# Mutating a minibinder against a Helicobacter glycosyltransferase 61 protein

The target is the glycosyltransferase 61 catalytic domain-containing protein from Helicobacter sp. MIT 99-5507.

Target sequence: MVQLGGGQQHKIDIIDRIYISRKKSPRRYLSNEKEIIEILEKQFNFKVLYMEDYSLCKKINIMQNAKVVMSIEGTSLINGLFMNAKDSKLIALRSFDMTEHIFIISSMFKNIEFLPIVCDIKNKIGDSAFWVESDLYLDKDYLIKKLKEYEIEPIN

Starting binder: SSMEEIKRSVIEKLKIAIERLEKEKVENIFKKAYPGKPLSEMSEEKYERIKRLMDEYMEIMRKDIAELEGQL

Structure prediction before any mutation:
């Protein structure tokens, strides 16, 4: 069996950097997700996954091999418990005022590095207790800066 | 099999995570999330939100444990 592109099949078979998209979530969308995914895939070798497509066993297998996982902050971050590596990184895309998830998660986990990337809030709704329904926007230059700060290097 | 070993390891991690979260207090999460704010500034809505999130995490983990145990 032969697939196209010399490094393309190799990249598809290696999923140590994962971006979890929430295409079926009713709220908290990343408004420029297509732009962010392009950067993550082309410059940082991330693979885009939709966890709702996978059984629990498949999720565990996927996460066991992952070293970097990025997701919009939410209960899906619990999948980090399936990660095997002690130096695994779990990156949460979050609003400025939505901090509870990281501290709830950190009370449960001790061996996973939880790393925030604070995004802009689009169309704020109500006070800070209700901003969880707001969409996010992530500046591409800021994303690249934070990834390098977190020691996640581009693949060039 | 190595998958059965991985499942048992994940079950143990989930059980430990639940125990830690059951011992955790909403007030401690608030203090960490909003340093410098006194507990008297925690609205009823903020308290209920934090508690609901903690319960949702535990519910997800308990469901995962039950599914994995049923596969062993």
């Amino acid at each position: 069996m032969v697939q196209l592109g010399g490094g393309q099949q190799h990249k598809i078979d290696i999923i140590d950097r994962i971006y979890i998209s929430r295409k079926k979530s009713p709220r908290r969308y990343l408004s420029n997700e297509k732009e962010i995914i392009e950067i993550l895939e082309k410059q940082f070798n991330f693979k885009v996954l939709y966890m709702e497509d996978y059984s629990l066993c498949k999720k565990i297998n996927i996460m066991q091999n992952a070293k970097v996982v990025m997701s919009i902050e939410g209960t899906s971050l619990i999948n980090g418990l399936f990660m095997n590596a002690k130096d695994s990184k779990l990156i949460a895309l979050r609003s400025f005022d939505m901090t509870e998830h990281i501290f709830i998660i950190s009370s449960m986990f001790k061996n996973i590095e939880f790393l925030p990337i604070v995004c802009d809030i689009k169309n704020k709704i109500g006070d800070s207790a209700f901003w969880v329904e707001s969409d996010l926007y992530l500046d591409k230059d800021y994303l690249i800066k934070k990834l390098k700060e977190y020691e996640i290097e581009p693949i060039n | 099999s190595s998958m059965e070993e991985i499942k048992r390891s994940v079950i143990e991690k989930l059980k430990i995570a639940i125990e830690r979260l059951e011992k955790e207090k909403v007030e401690n999460i608030f203090k960490k999330a909003y340093p410098g704010k006194p507990l008297s500034e925690m609205s009823e809505e903020k308290y209920e939100r934090i508690k609901r999130l903690m319960d949702e995490y535990m519910e997800i983990m308990r469901k995962d444990i039950a599914e994995l145990e049923g596969q062993l």

All structures and outcomes here are predicted rather than measured, and real binding may differ.

## R20Y and E67D

Gain, loss or no change in predicted binding from R20Y with E67D?

Result: No real change. The starting design remains the current lead.

In binder helix 1, R20 hydrogen-bonds to the backbone of target M108 and rests against M108 and K110. Tyrosine bonds to and packs against target S107 instead, perhaps an even trade. In helix 3, the shorter D67 still reaches target L56.

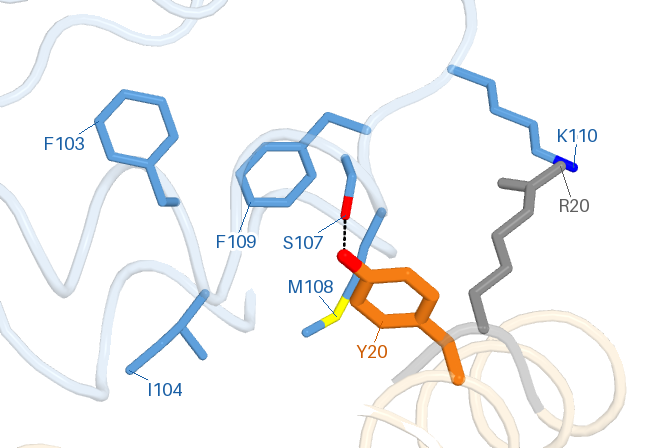
R20Y near target S107, M108 and K110, with the old side chain gray, the new one orange and target residues blue. Here and below, any dashes link polar atoms that lie close in one sampled model; some don't hold up in repeat predictions, and the text doesn't count them.

## R49F and Y57I

Going by the prediction, is R49F with Y57I worth synthesizing for tighter binding?

Result: Probably not; binding looks unchanged.

Both sit in binder helix 3. F49 exchanges a salt bridge with target E100 for contact with target F130 and V132. I57 lacks the tyrosine's hydrogen bonds to target H101 and the G74 backbone, but still touches I78, I104, I105 and M108. Nonpolar packing may make up for the lost polar bonds.

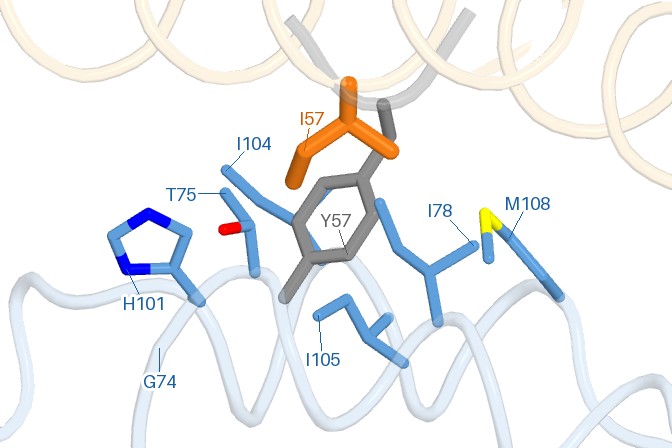
Y57I among target G74, I78, H101, I104, I105 and M108.

## I29L, A33Y, Y57T and E67F

Is a design with I29L, A33Y, Y57T and E67F predicted to bind better, worse or the same as the current lead?

Result: Worse.

In binder helix 2, L29 keeps target F103 but loses I104, while Y33 gives up target T99 and bonds to S106. The small T57 retains only target I78 and I104, and F67 stays on L56. Thinner packing around the target's I104 helix could explain the decline, though no single mutation can be blamed.

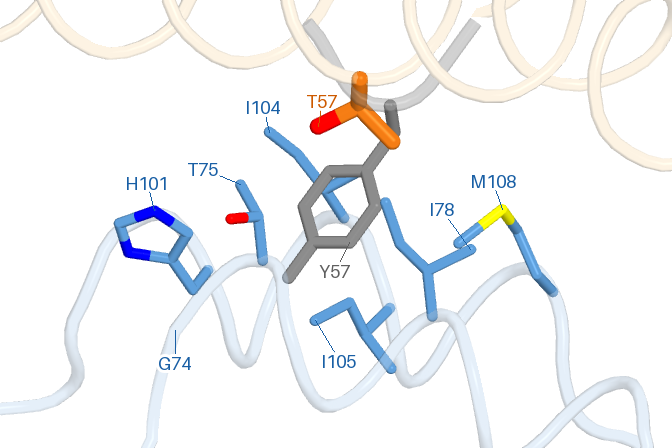
Y57T facing target T75, I78, H101, I104 and M108.

## L14F and R49K

Is modelled binding preserved, improved or reduced following L14F and R49K?

Result: Preserved, and the current lead stays.

In binder helix 1, L14 touches target F82, and the larger phenylalanine also reaches L81 and F109. K49 leaves its predecessor's salt bridge with target E100 for a hydrogen bond to the A129 backbone. A gain and a loss may be cancelling.

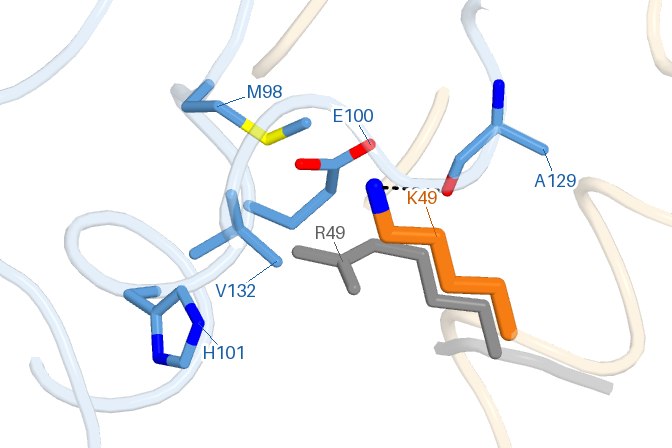
R49K near target E100 and A129.

## A33W and D64I

Do A33W and D64I bring a predicted gain, loss or no change?

Result: Essentially no change.

Binder A33 touches target T99 and F103, whereas tryptophan spreads across D97 through E100 as well as F103. In helix 3, replacing a charged aspartate with I64 adds target F82 to the existing L56 contact. However, binder Y34 loses its hold on target E100, which may offset the broader packing.

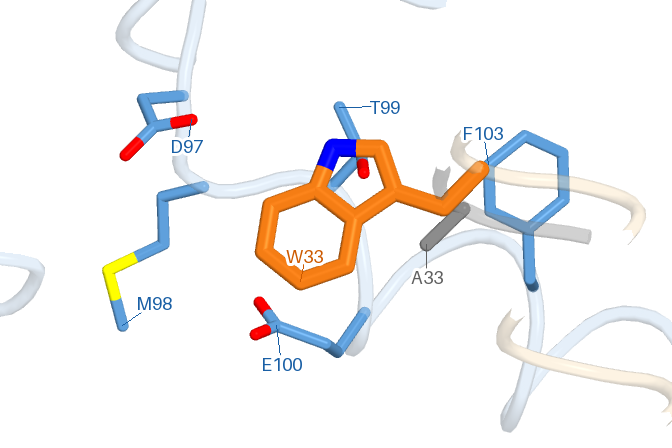
A33W beside target D97, M98, T99, E100 and F103.

## L14F and F30Y

If tighter binding is the goal, does the prediction support making L14F with F30Y?

Result: Yes, it is likely worth making. This design becomes the current lead.

Binder F14 covers target L81 as well as F82, a nonpolar surface that suits an aromatic ring. Position 30, in helix 2, has no lasting target contact as either residue. Since L14F only tied when paired with R49K, either that mutation masked a benefit or Y30 helps indirectly.

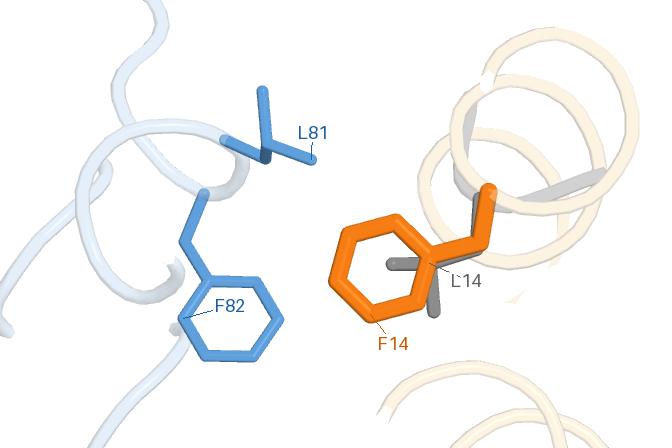
L14F against target L81 and F82.

## A17D and L68W

Compared with the current lead, should we expect A17D with L68W to bind better, worse or the same?

Result: Much worse.

The binder can no longer be placed on the target with confidence, so any explanation rests on the old contacts. A17, in helix 1, lies against target M108, where a charge could be costly to bury. L68, in helix 3, fits against target L56 and I60, where tryptophan may be too bulky.

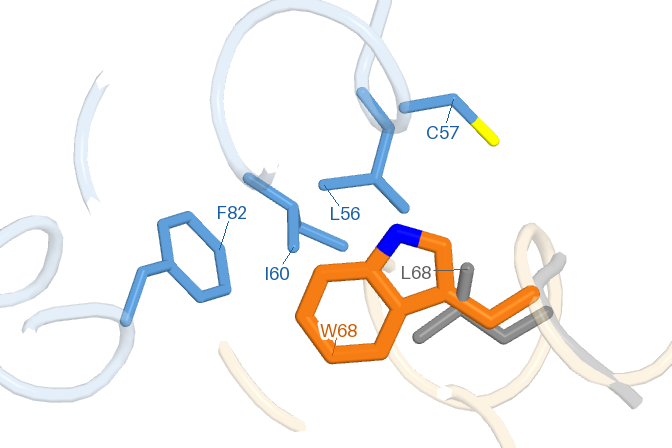
L68W laid onto the earlier design's pose, near target L56, C57, I60 and F82.

## L21M and E67N

After L21M and E67N, is predicted binding preserved, improved or reduced?

Result: Sharply reduced.

In binder helix 1, M21 meets target I104 and M108 just as leucine did. N67 only grazes target L56, and binder K13 loses its hydrogen bond to the target M83 backbone. That bond also vanished in the neutral R49F and Y57I design, so the contacts do not account for so large a drop.

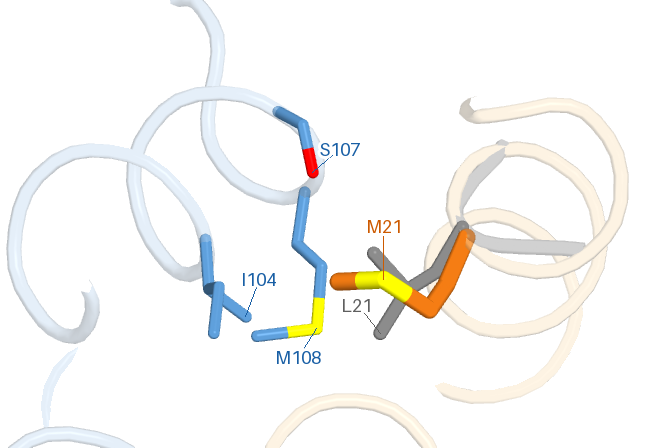
L21M beside target I104, S107 and M108.

## A33M and D64I

Gain, loss or no change in computed binding from A33M with D64I?

Result: Gain. Both mutations join the current lead.

Binder M33 rests on target E100 and F103, giving up alanine's contacts with T99, and I64 again spans target L56 and F82. Binder M3 picks up target C57 and I60, although Y34 and I50 lose E100. Flexible methionine may fit better than the tryptophan tried earlier with D64I, but the lead has also changed since then.

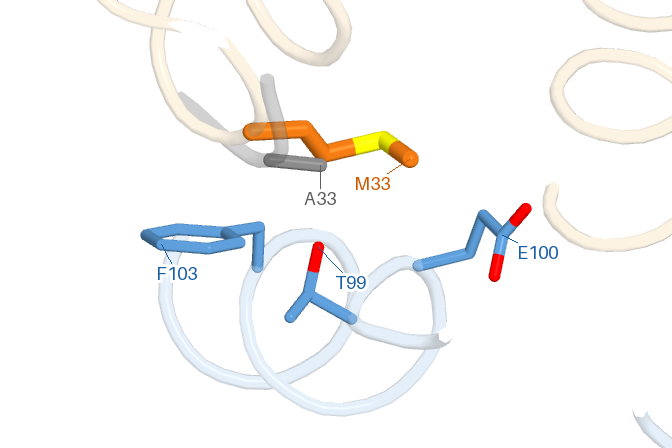
A33M next to target T99, E100 and F103.

## M33W and Y57F

Does M33W with Y57F look worth synthesizing for higher predicted affinity?

Result: No, it probably binds worse.

Binder W33 keeps target F103 and trades E100 for D97 and M98, while K46 loses its salt bridge to target E100. F57 preserves the tyrosine's packing but has no hydroxyl to bond with target G74 and H101. These polar losses may add up, though W33 and a nonpolar residue at 57 each appeared in earlier ties.

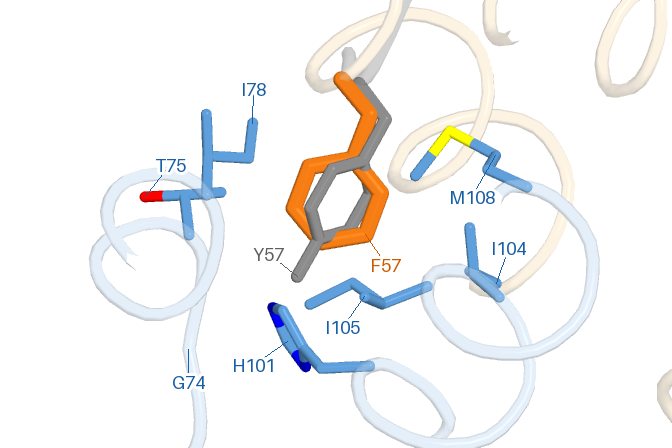
Y57F among target G74, T75, I78, H101 and I104.

## R20N, K25E, Y57Q and M61L

With R20N, K25E, Y57Q and M61L, is predicted binding better, worse or the same?

Result: Better. All four are carried into the current lead.

Binder N20 keeps the hydrogen bond to the target M108 backbone, and E25, in a loop, stays clear of the target. In helix 3, Q57 retains only target I104 and M108, and L61 only F109. Elsewhere, binder E24 now bonds to target S107, M3 moves from target I60 to N61, and K7 reaches C57. With the mutated residues touching less, the contacts offer no clear reason for the gain.

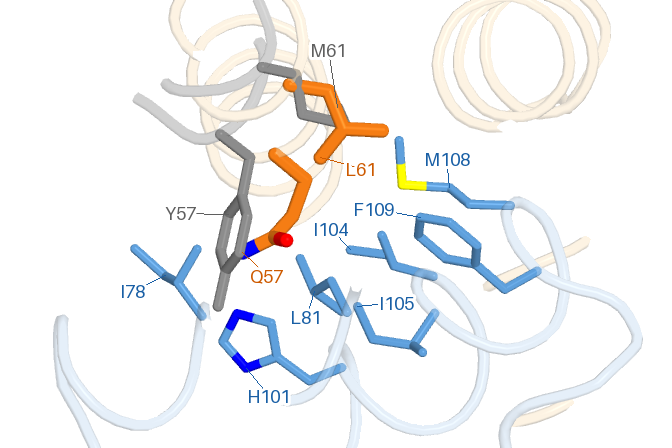
Y57Q and M61L near target I78, H101, I104, M108 and F109.

## A17L and Q57G

Do A17L and Q57G preserve, improve or reduce expected binding?

Result: They greatly reduce it.

Binder L17 adds target I105 to alanine's M108 and F109 contacts, but G57 merely brushes target H101 and I105. The binder shifts, with F14 losing target F109 and L21 losing I104. Leucine may crowd a tight spot, while glycine removes packing and tends to destabilize helices.

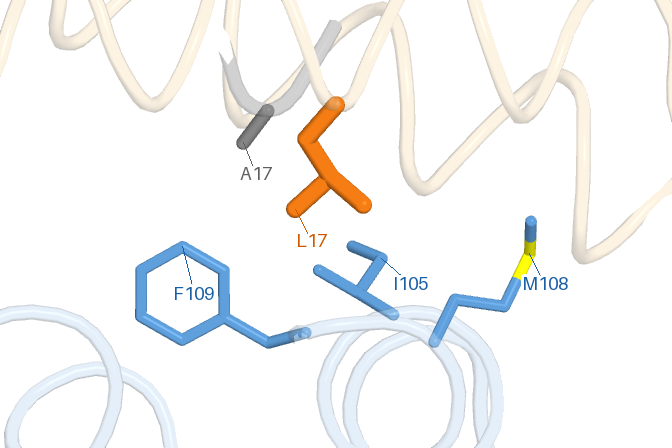
A17L against target I105, M108 and F109.

## K7T, V10I, I29L and K32I

Is the forecast for K7T, V10I, I29L and K32I a gain, a loss or no change?

Result: A large loss.

In binder helix 1, T7 lets go of target C57, while I10 adds target I60 to its F82 contact. In helix 2, I32 stays on target F103, but L29 hardly reaches it. Binder Q57 also loses target M108. I29L has now appeared in two weaker designs, which casts suspicion on it without isolating it.

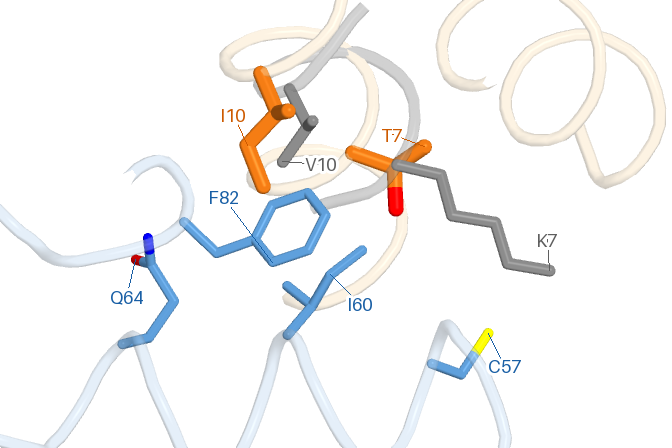
V10I and K7T near target C57, I60, Q64 and F82.

## A17M, K32L, L61Q and L68V

Would the prediction justify making A17M, K32L, L61Q and L68V together for tighter binding?

Result: No, this design probably binds far worse.

No reliable binding arrangement emerges. In the current lead, binder A17 touches target M108 and F109, K32 touches F103, L61 touches F109, and L68 touches L56 and I60. Extra bulk at 17, polarity at 61 or shorter reach at 68 could each disturb this nonpolar packing.

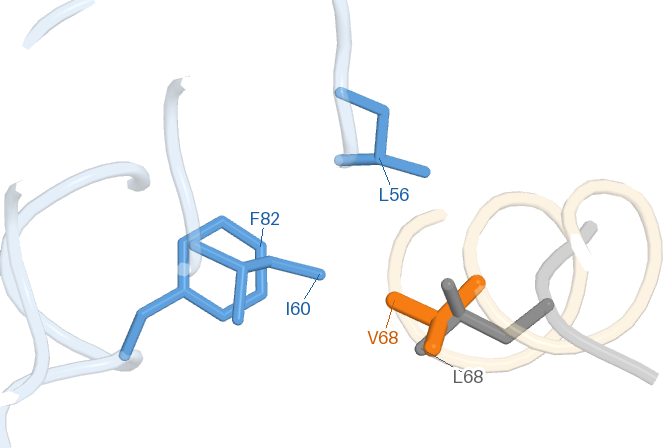
L68V laid onto the earlier design's pose, near target L56, I60 and F82.

## E24R, R49K, Q57G and L68Y

Do E24R, R49K, Q57G and L68Y make modelled binding better, worse or the same?

Result: Far worse.

Binder R24 swaps a hydrogen bond to target S107 for contact with M108. K49 leaves target M98 and E100 for T99, and K46 loses its E100 salt bridge too. Y68 adds target F82 to L56 and I60, but G57 again scarcely meets the target. Both G57 designs shift position, suggesting that this site needs a side chain.

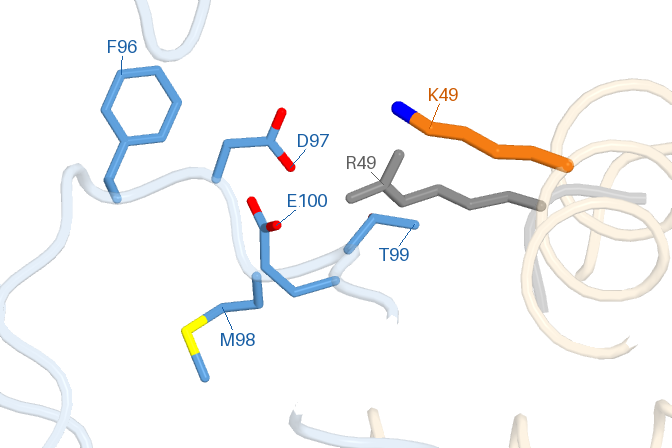
R49K near target M98, T99 and E100.

## K46R and L68D

Following K46R and L68D, is computed binding preserved, improved or reduced?

Result: Strongly reduced.

In binder helix 3, R46 keeps the salt bridge to target E100 and adds packing there. D68 loses leucine's fit against target L56 and I60, only skimming L56 and C57, and the binder docks differently. Putting a charge on that nonpolar patch is the likelier cause, although it was not tested alone.

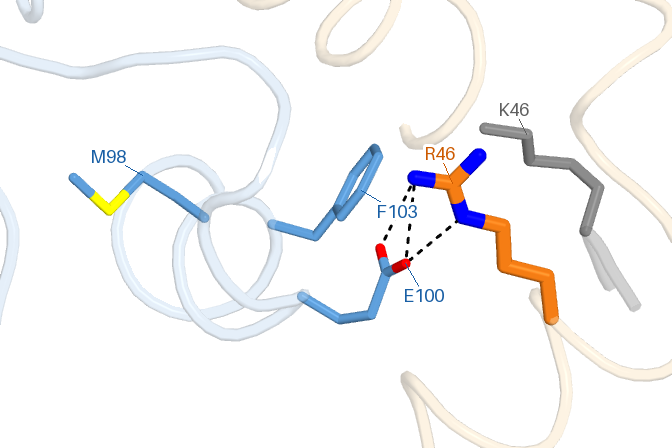
K46R beside target M98, E100 and F103.

## What this target wants from a binder

The best design carries L14F, R20N, K25E, F30Y, A33M, Y57Q, M61L and D64I. It is predicted to bind far better than the starting design, with a confidently modelled interface.

Final binder: SSMEEIKRSVIEKFKIAIENLEKEEVENIYKKMYPGKPLSEMSEEKYERIKRLMDEQMEILRKIIAELEGQL

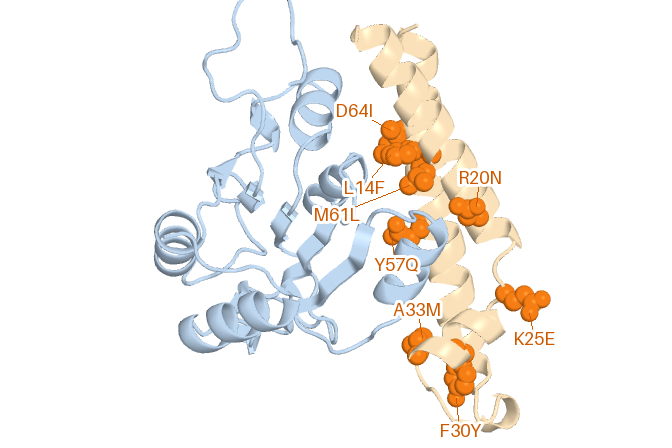
The final complex, with the target pale blue, the binder pale orange and side chains that differ from the start as orange spheres.

The predictions favor nonpolar coverage of two target regions. Around target L56, I60, L81 and F82, the binder supplies V10, an aromatic F14 and aliphatic I64 and L68. Along target F103, I104, M108 and F109, it supplies a small A17 together with L21, I29, M33 and L61.

Polar contacts complete the modelled interface. Positively charged binder K46 and R49 pair with target E100, though the bridge from 49 was lost in designs that tied. Binder K13 hydrogen-bonds to target M83, N84 and N111, N20 to the M108 backbone, and E24 to S107. Binder position 57 need not be aromatic: glutamine serves in the best design, and isoleucine appeared in a tie.

The predictions argue against enlarging or charging binder A17, replacing L68, putting glycine at 57 and, more tentatively, I29L or L21M with E67N. Every mutation came with others, so these are trends rather than isolated effects. More contact alone did not reliably improve predicted binding, and the largest losses often came with a binder that had shifted or could not be placed.